Student: The target is a serine/threonine-protein phosphatase from the hagfish Eptatretus burgeri, possibly just one domain. The binder is a nanobody, and both chains are numbered sequentially.

Target: MTMKVRGCPPGKTVHMTEAEVRCLCIKSREIFLSQPILLELEAPLKICGDIHGQYTDLLRLFEYGAFPPDSNYLFLGDYVDRGKQSLETICLLLAYKIKYPENFFLLRGNHECASINRIYGFYDECKRRFNIKMWKTFTDCFNCLPIAAIVDEKIFCCHGGN

Starting nanobody: QVQLQESGGGLVQAGGSLRLSCAASGHTGSIFRMGWFRQAPGKEREFVGAINLVIDMTSYADSVKDRFTISRDNAKNTVYLEMNNLKPEDTAVYYCAATRPFLGGRMEEDGYDYWGQGTQVTVSS

This is the structural model for those sequences.
Amino acid sequence: MTMKVRGCPPGKTVHMTEAEVRCLCIKSREIFLSQPILLELEAPLKICGDIHGQYTDLLRLFEYGAFPPDSNYLFLGDYVDRGKQSLETICLLLAYKIKYPENFFLLRGNHECASINRIYGFYDECKRRFNIKMWKTFTDCFNCLPIAAIVDEKIFCCHGGN
Amino acid sequence: QVQLQESGGGLVQAGGSLRLSCAASGHTGSIFRMGWFRQAPGKEREFVGAINLVIDMTSYADSVKDRFTISRDNAKNTVYLEMNNLKPEDTAVYYCAATRPFLGGRMEEDGYDYWGQGTQVTVSS
Repeated sequence: MTMKVRGCPPGKTVHMTEAEVRCLCIKSREIFLSQPILLELEAPLKICGDIHGQYTDLLRLFEYGAFPPDSNYLFLGDYVDRGKQSLETICLLLAYKIKYPENFFLLRGNHECASINRIYGFYDECKRRFNIKMWKTFTDCFNCLPIAAIVDEKIFCCHGGN
Repeated sequence: QVQLQESGGGLVQAGGSLRLSCAASGHTGSIFRMGWFRQAPGKEREFVGAINLVIDMTSYADSVKDRFTISRDNAKNTVYLEMNNLKPEDTAVYYCAATRPFLGGRMEEDGYDYWGQGTQVTVSS
């Protein structure tokens, strides 16, 4: 029967480095700065609420709704804090923003703010898994997120938790 | 649902050069990193190098650093391994692989590794 070379153990060669994460933040920040603070978007568009570091839920959302760019997405904020995988969550979202900047949109929630995510988990996750400089790099990126979107010239979307 | 096809392997004399290609097809939007691995007879498979497809950042094993270069052609969904100053110890089956977007960890259950069938590289002394 089919003989398989014993595969490379998952994860032994797949690991986001500090340099890679920093580059995600820098490149996505440039895209946010190049796009309007009030986004004008068109259907079809999947609109998604809070994620709060629930990385497996984010993957399930994409499995159900299709992975970018097969569906267009607008996320309303609150990507980090509370959940245990804020870094995986935000890095995947930023990677999709870089890959598909006209099909994938992220709004700023109240947890994409240093004063909040200093307290509710993200700072501690950054410090533990990387360093405080990384947290400041995310802060600079978050400061450039758009605030709101209008869909089909009639549906106003913004982060609702504040 | 990603297929990887390697090409460019063969026999080369020590000190020579060889260029491997890995073409990706299918749902290529689901992969964020492509890499090269090799396995010599009787040895464990080892990492050679990789490229992050989102940010074009490369990394290499110490044993091939400065001799091997990874590049990509976005239009063709193809990654290349340029191997220079080849040595007999570089003799191996070379595999192209792609990883799903699992950032910051090593999680088999979150993703799916895609692998090519491998291509033989033989460096004669």

Where is the site?

Tutor: It spans target helices carrying E20, C23, L24, C91, A95 and K99, plus loop residues such as T13 and F67. Every structure and binding effect here is computed, not measured.

Student: Binder I55 touches target E20, C23 and K27, R100 has no steady partner, and P101 meets target L92 and hydrogen-bonds to Y55 through its backbone. Are I55L, R100M and P101L favourable together?

Tutor: Yes, favourable by prediction, so this variant becomes the reference. The pose shifts: L55 adds target L24, M100 reaches F67, and L101 only grazes Y55. The new greasy contacts may outweigh the lost ones.

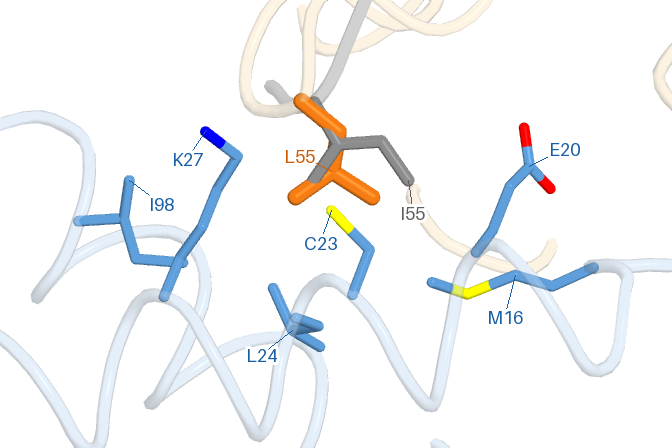
I55L near target E20, C23, L24 and K27, with the old side chain gray, the new orange and target residues blue. Throughout, dashed lines are the polar contacts of just the one model drawn; some don't hold up in repeat predictions, and the text doesn't count them.

Student: Binder I31 makes a backbone hydrogen bond to target K99, and F102 touches M16, L24, C91 and A95. What is your verdict on I31E with F102L?

Tutor: Unfavourable; predicted binding goes down. E31 keeps the bond, but L102 retains only target L24. Leucine probably fills this hydrophobic patch less well.

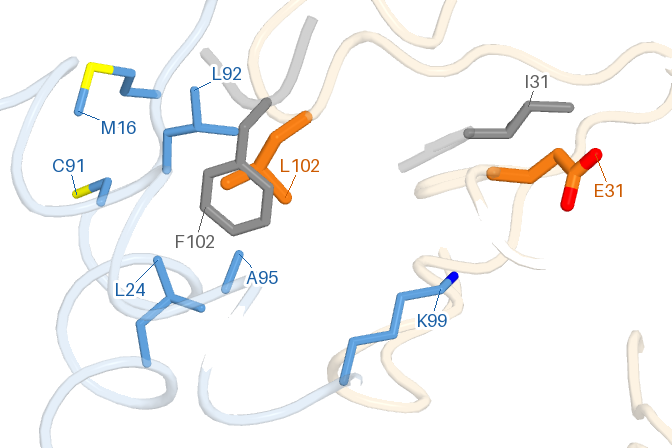
F102L and I31E near target M16, L24, C91 and K99.

Student: Binder F32 rests on target L92, A95 and Y96, while G105 grazes V14 and H15. F32M with G105Y: keep or toss?

Tutor: Keep; modelled binding improves, giving a new reference. M32 retains target A95 and Y96, Y105 meets T13, and binder R106 gains a salt bridge to target E20. Flexible methionine may allow the accompanying pose shift.

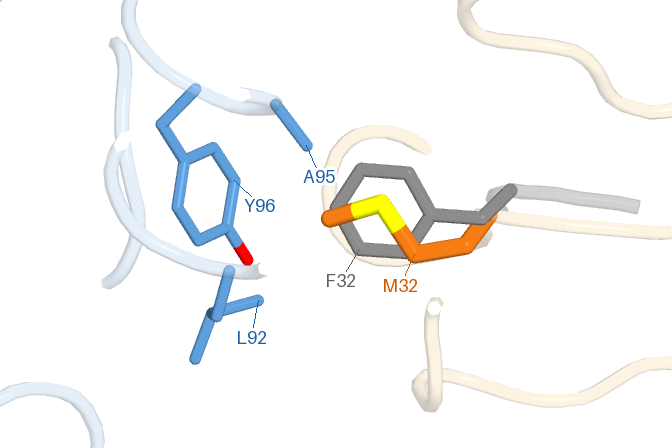
F32M near target L92, A95 and Y96.

Student: Binder S30 touches target F67, N52 hydrogen-bonds to E20, and L101 touches Y55. Is S30F, N52Y and L101F better, worse or the same?

Tutor: Far worse, as predicted. All three keep their partners and F101 adds target V5, but Y52 loses the hydrogen bond. Tyrosine may be too long to replace asparagine's amide.

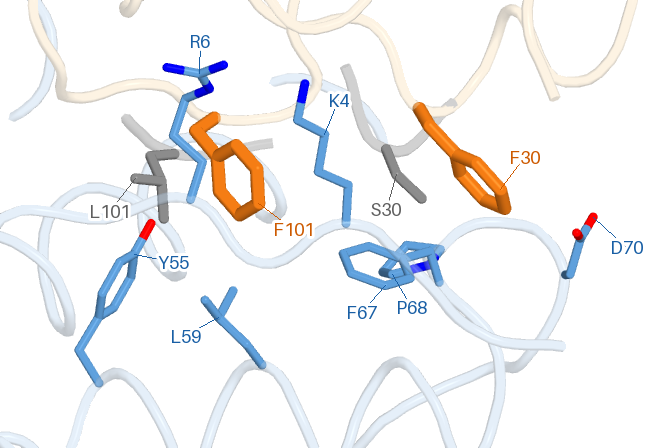
S30F and L101F near target Y55, L59 and F67.

Student: Binder G29 and I31 make backbone bonds to target K99; F102 now touches E20, V21, L24, C91 and A95. Would G29Y, I31L and F102L reinforce the interaction?

Tutor: No, it is likely greatly undermined. The pose shifts, and Y29 gains target P69, D70 and Y100, but L102 keeps only A95. Losing the ring's packing plausibly outweighs those gains.

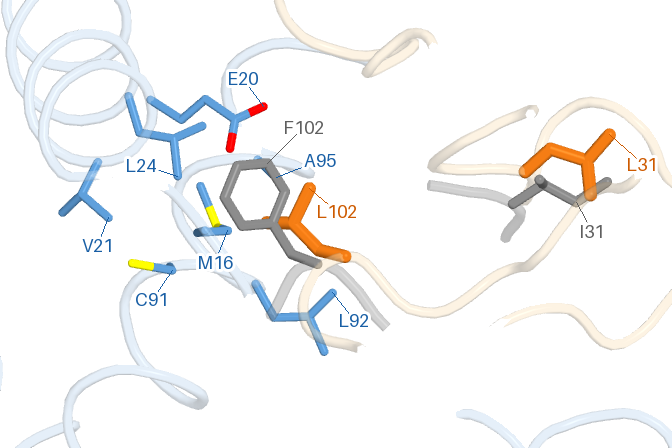
F102L and I31L near target E20, L24, C91 and A95.

Student: Binder V54 touches target A95, I98 and K99, and L55 touches E20 and C23. Do V54A and L55F make it stick better?

Tutor: No, predicted binding stays roughly level, and the reference stands. A54 keeps only target A95, while F55 adds L24, K27 and I98. Loss and gain may cancel.

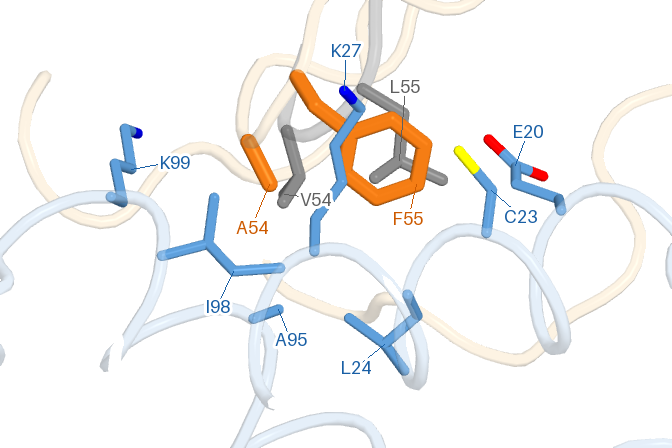
L55F and V54A near target L24, K27, A95 and I98.

Student: Binder H27 has no steady partner, and L55 still meets target E20 and C23. Are H27Q and L55V favourable?

Tutor: Yes, they are predicted favourable and become the reference. Q27 reaches target F67, V55 sits against C23, L24 and K27, and binder L101 adds target L59. Compact valine may suit that helix face, though either edit could be responsible.

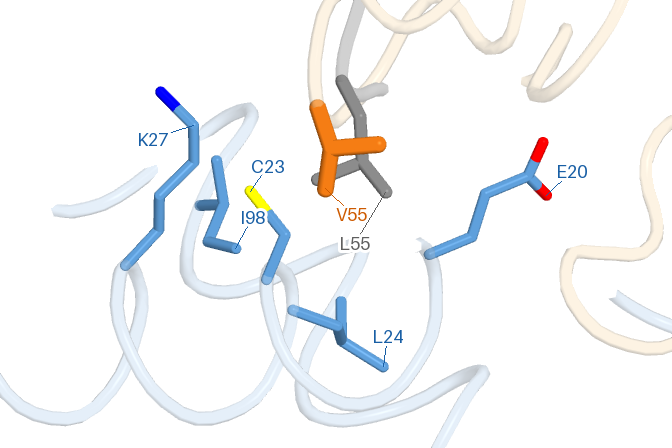
L55V near target C23, L24 and K27.

Student: Binder S30 now hydrogen-bonds to target Y96, and G111 has no steady contact. Your verdict on S30Y with G111I?

Tutor: Unfavourable; computed binding drops sharply. In a shifted pose, Y30 trades the bond for target F67, which binder Q27 loses. I111 finds no partner, but might strain a loop that needs glycine's flexibility.

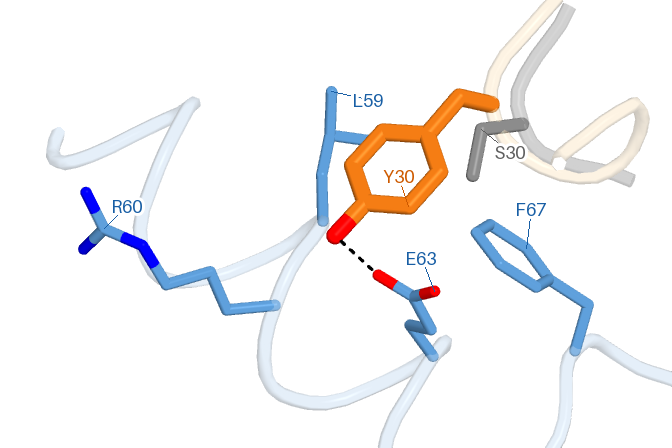
S30Y near target L59 and F67, with the old binder laid onto the new pose.

Student: Binder M32 touches target A95, Y96 and K99, and V55 touches C23, L24 and K27. M32F with V55L: keep or toss?

Tutor: Toss; predicted binding worsens greatly. F32 swaps target K99 for L92, and L55 adds E20. The pose shifts, and binder G29 and N52 lose hydrogen bonds, perhaps displaced by the added bulk.

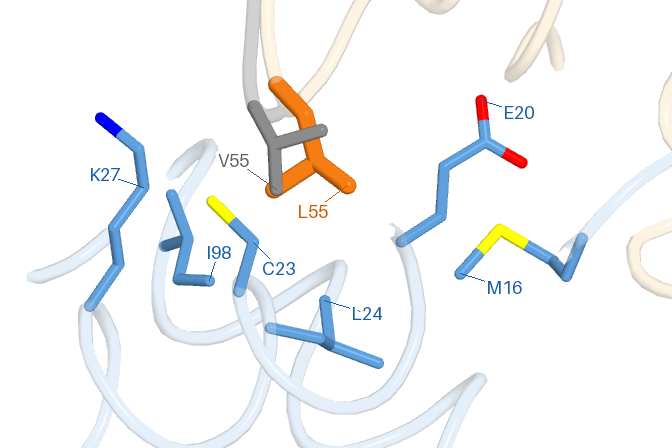
V55L near target E20, C23, L24 and K27.

Student: Binder V55 has those same partners, and Y105 touches target T13. How does V55L with Y105L compare?

Tutor: About the same in the model, so the reference stays. L55 swaps target L24 for E20, and L105 moves to R6 and C8. Both positions seem to tolerate leucine here.

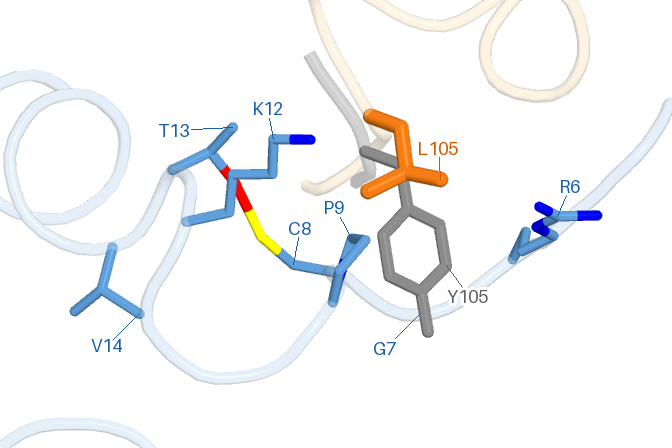
Y105L near target R6, C8 and T13.

Student: Binder V54 touches target A95, I98 and K99; Y114 has no steady partner. Would V54A with Y114H reinforce the interaction?

Tutor: No, it is likely undermined. H114 makes no steady contact, and A54 again keeps only target A95, this time without a larger neighbour that might compensate.

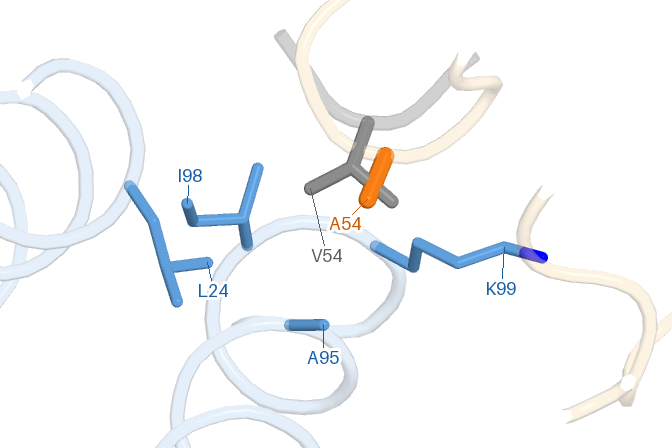
V54A near target A95, I98 and K99.

Student: Binder F102 spans the target patch from E20 to A95, and G111 has no partner. Do F102L and G111N help it stick?

Tutor: No, they make predicted binding far worse. L102 reaches only target M16 and C91, and N111 nothing steadily. The missing ring is again a suspect, though losing glycine may matter too.

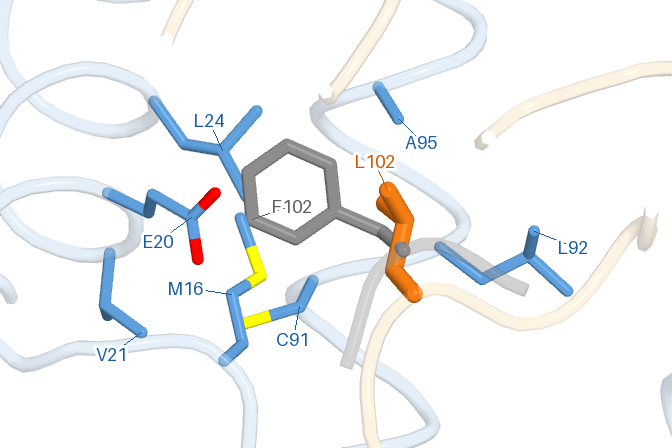
F102L near target M16, L24, C91 and A95.

Student: Binder M32 and V54 share target A95 and K99, and Y105 touches T13. Are M32F, V54I and Y105L favourable?

Tutor: No, strongly unfavourable by prediction. F32 trades target K99 for L92, I54 keeps valine's partners, and L105 merely brushes H15. Two enlarged residues may crowd the helix around target A95.

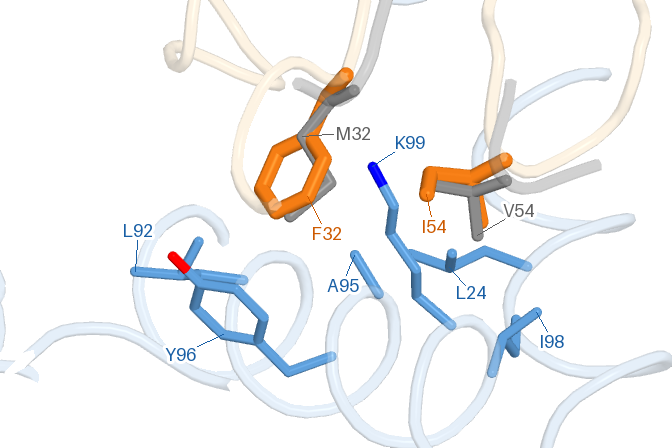
V54I and M32F near target L92, A95, I98 and K99.

Student: With binder M32 on target A95, Y96 and K99, V55 on C23, L24 and K27, and Y105 on T13, what is your verdict on M32F, V55L and Y105L?

Tutor: Unfavourable; modelled binding falls steeply. The pose shifts, F32 exchanges target A95 for L92, L55 adds E20, and L105 grazes K12 and T13. The two leucines alone are neutral, which implicates F32, perhaps through its rigid ring.

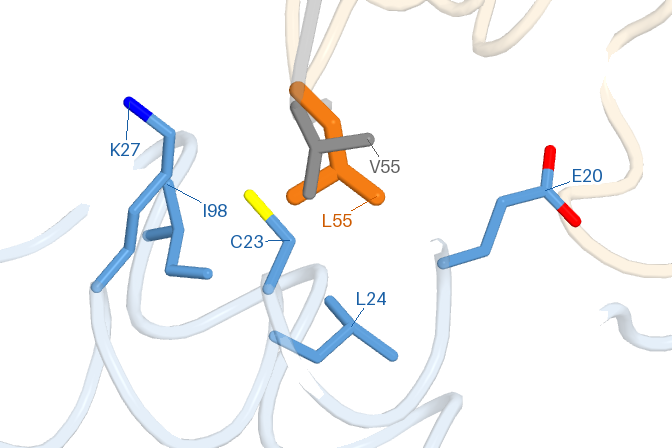
V55L near target E20, C23, L24 and K27.

Student: Binder N52 hydrogen-bonds to target E20, F102 covers the patch around L24 and C91, and Y105 touches T13. N52Q, F102H and Y105F: keep or toss?

Tutor: Toss; computed binding is far weaker. Q52 loses the bond, H102 retains just a new backbone bond to target Y55, and F105 moves onto M16, E88 and C91 as the pose shifts. Polar histidine probably suits the greasy patch poorly.

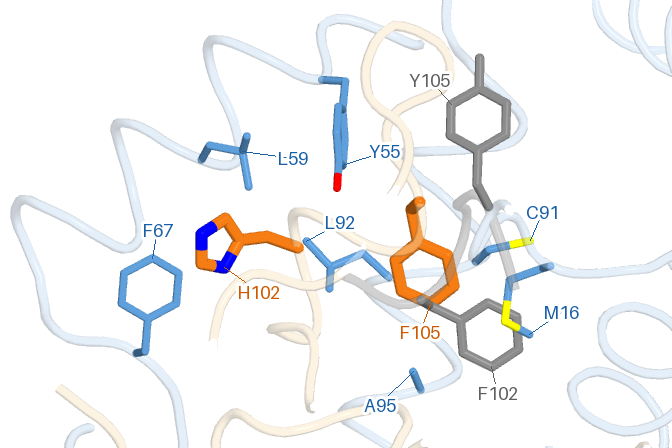
Y105F and F102H near target M16, Y55 and C91, with the old binder laid onto the new pose.

Student: Binder V54 meets target A95, I98 and K99, and V55 meets C23, L24 and K27. Is V54I with V55L better, worse or the same?

Tutor: Worse, by prediction. I54 gains no partners, L55 touches only target E20 and C23, and binder I31 and N52 lose hydrogen bonds. The larger pair may fit less snugly.

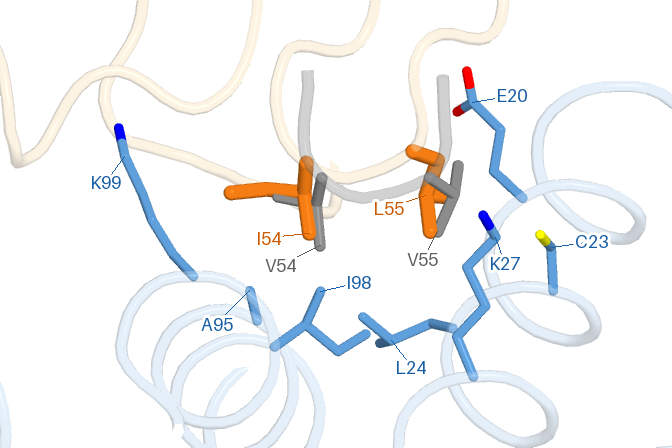
V54I and V55L near target C23, L24, A95 and I98.

Student: Binder M32 and V54 both lean on target A95 and K99. Would M32F with V54I reinforce the interaction?

Tutor: No, it is likely undermined. F32 swaps target K99 for L92, I54 keeps the same partners, and binder F102 loses target A95, again suggesting crowding.

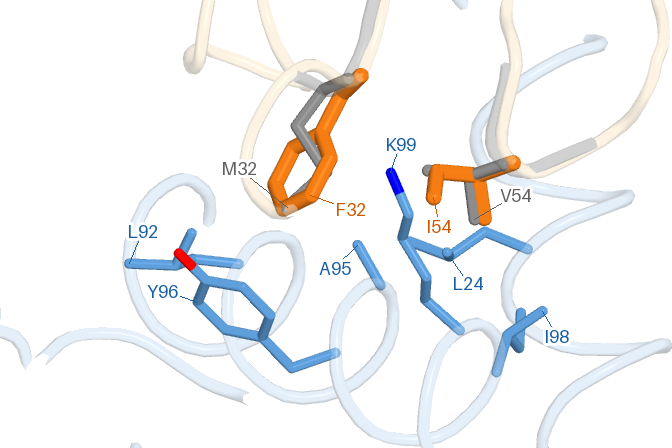
V54I and M32F near target L92, A95, Y96 and K99.

Student: Binder M32 touches target A95, Y96 and K99, Y105 touches T13, and G111 nothing steadily. Do M32F, Y105L and G111N improve sticking?

Tutor: No, predicted binding is far worse. F32 adds target L92, but the pose shifts and neither L105 nor N111 has a steady partner. The contacts alone hardly explain so large a drop.

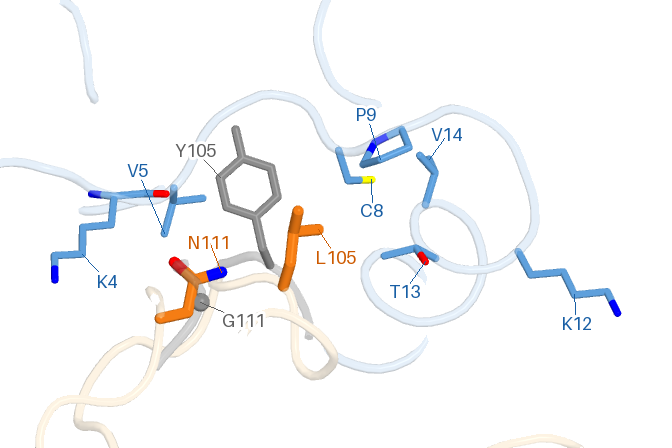
Y105L and G111N near target K4, C8 and T13.

Student: Which design is best overall?

Tutor: The reference carrying H27Q, F32M, I55V, R100M, P101L and G105Y. It is predicted to bind far better than the start, with a confidently modelled interface.

Final nanobody: QVQLQESGGGLVQAGGSLRLSCAASGQTGSIMRMGWFRQAPGKEREFVGAINLVVDMTSYADSVKDRFTISRDNAKNTVYLEMNNLKPEDTAVYYCAATMLFLGYRMEEDGYDYWGQGTQVTVSS

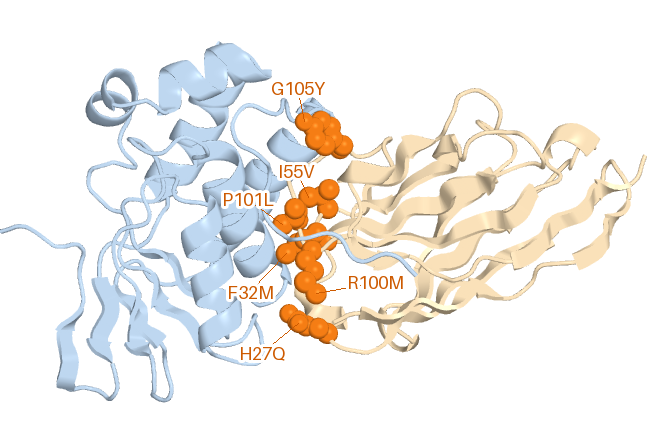
The final complex, with the target pale blue, the binder pale orange and side chains differing from the start as orange spheres.

Student: So what does this target want?

Tutor: The predictions favour well-fitted hydrophobic side chains. Binder F102 covers target V21, L24, C91 and A95, flexible M32 lies against A95 and Y96, and compact V54 and V55 meet I98 and L24 respectively. Binder L101 rests on target Y55 and L59, Q27 on F67, and Y105 on T13.

They also favour polar anchors: binder R33 and N52 at target E20, small S30 at Y96, and backbone bonds from G29 and I31 to Y100 and K99.

They disfavour replacing binder F102, N52 or G111, putting rings at 30, restoring phenylalanine at 32, and resizing V54, while 55 and 105 look more tolerant. Every variant combines edits, so these preferences for single positions remain inferences.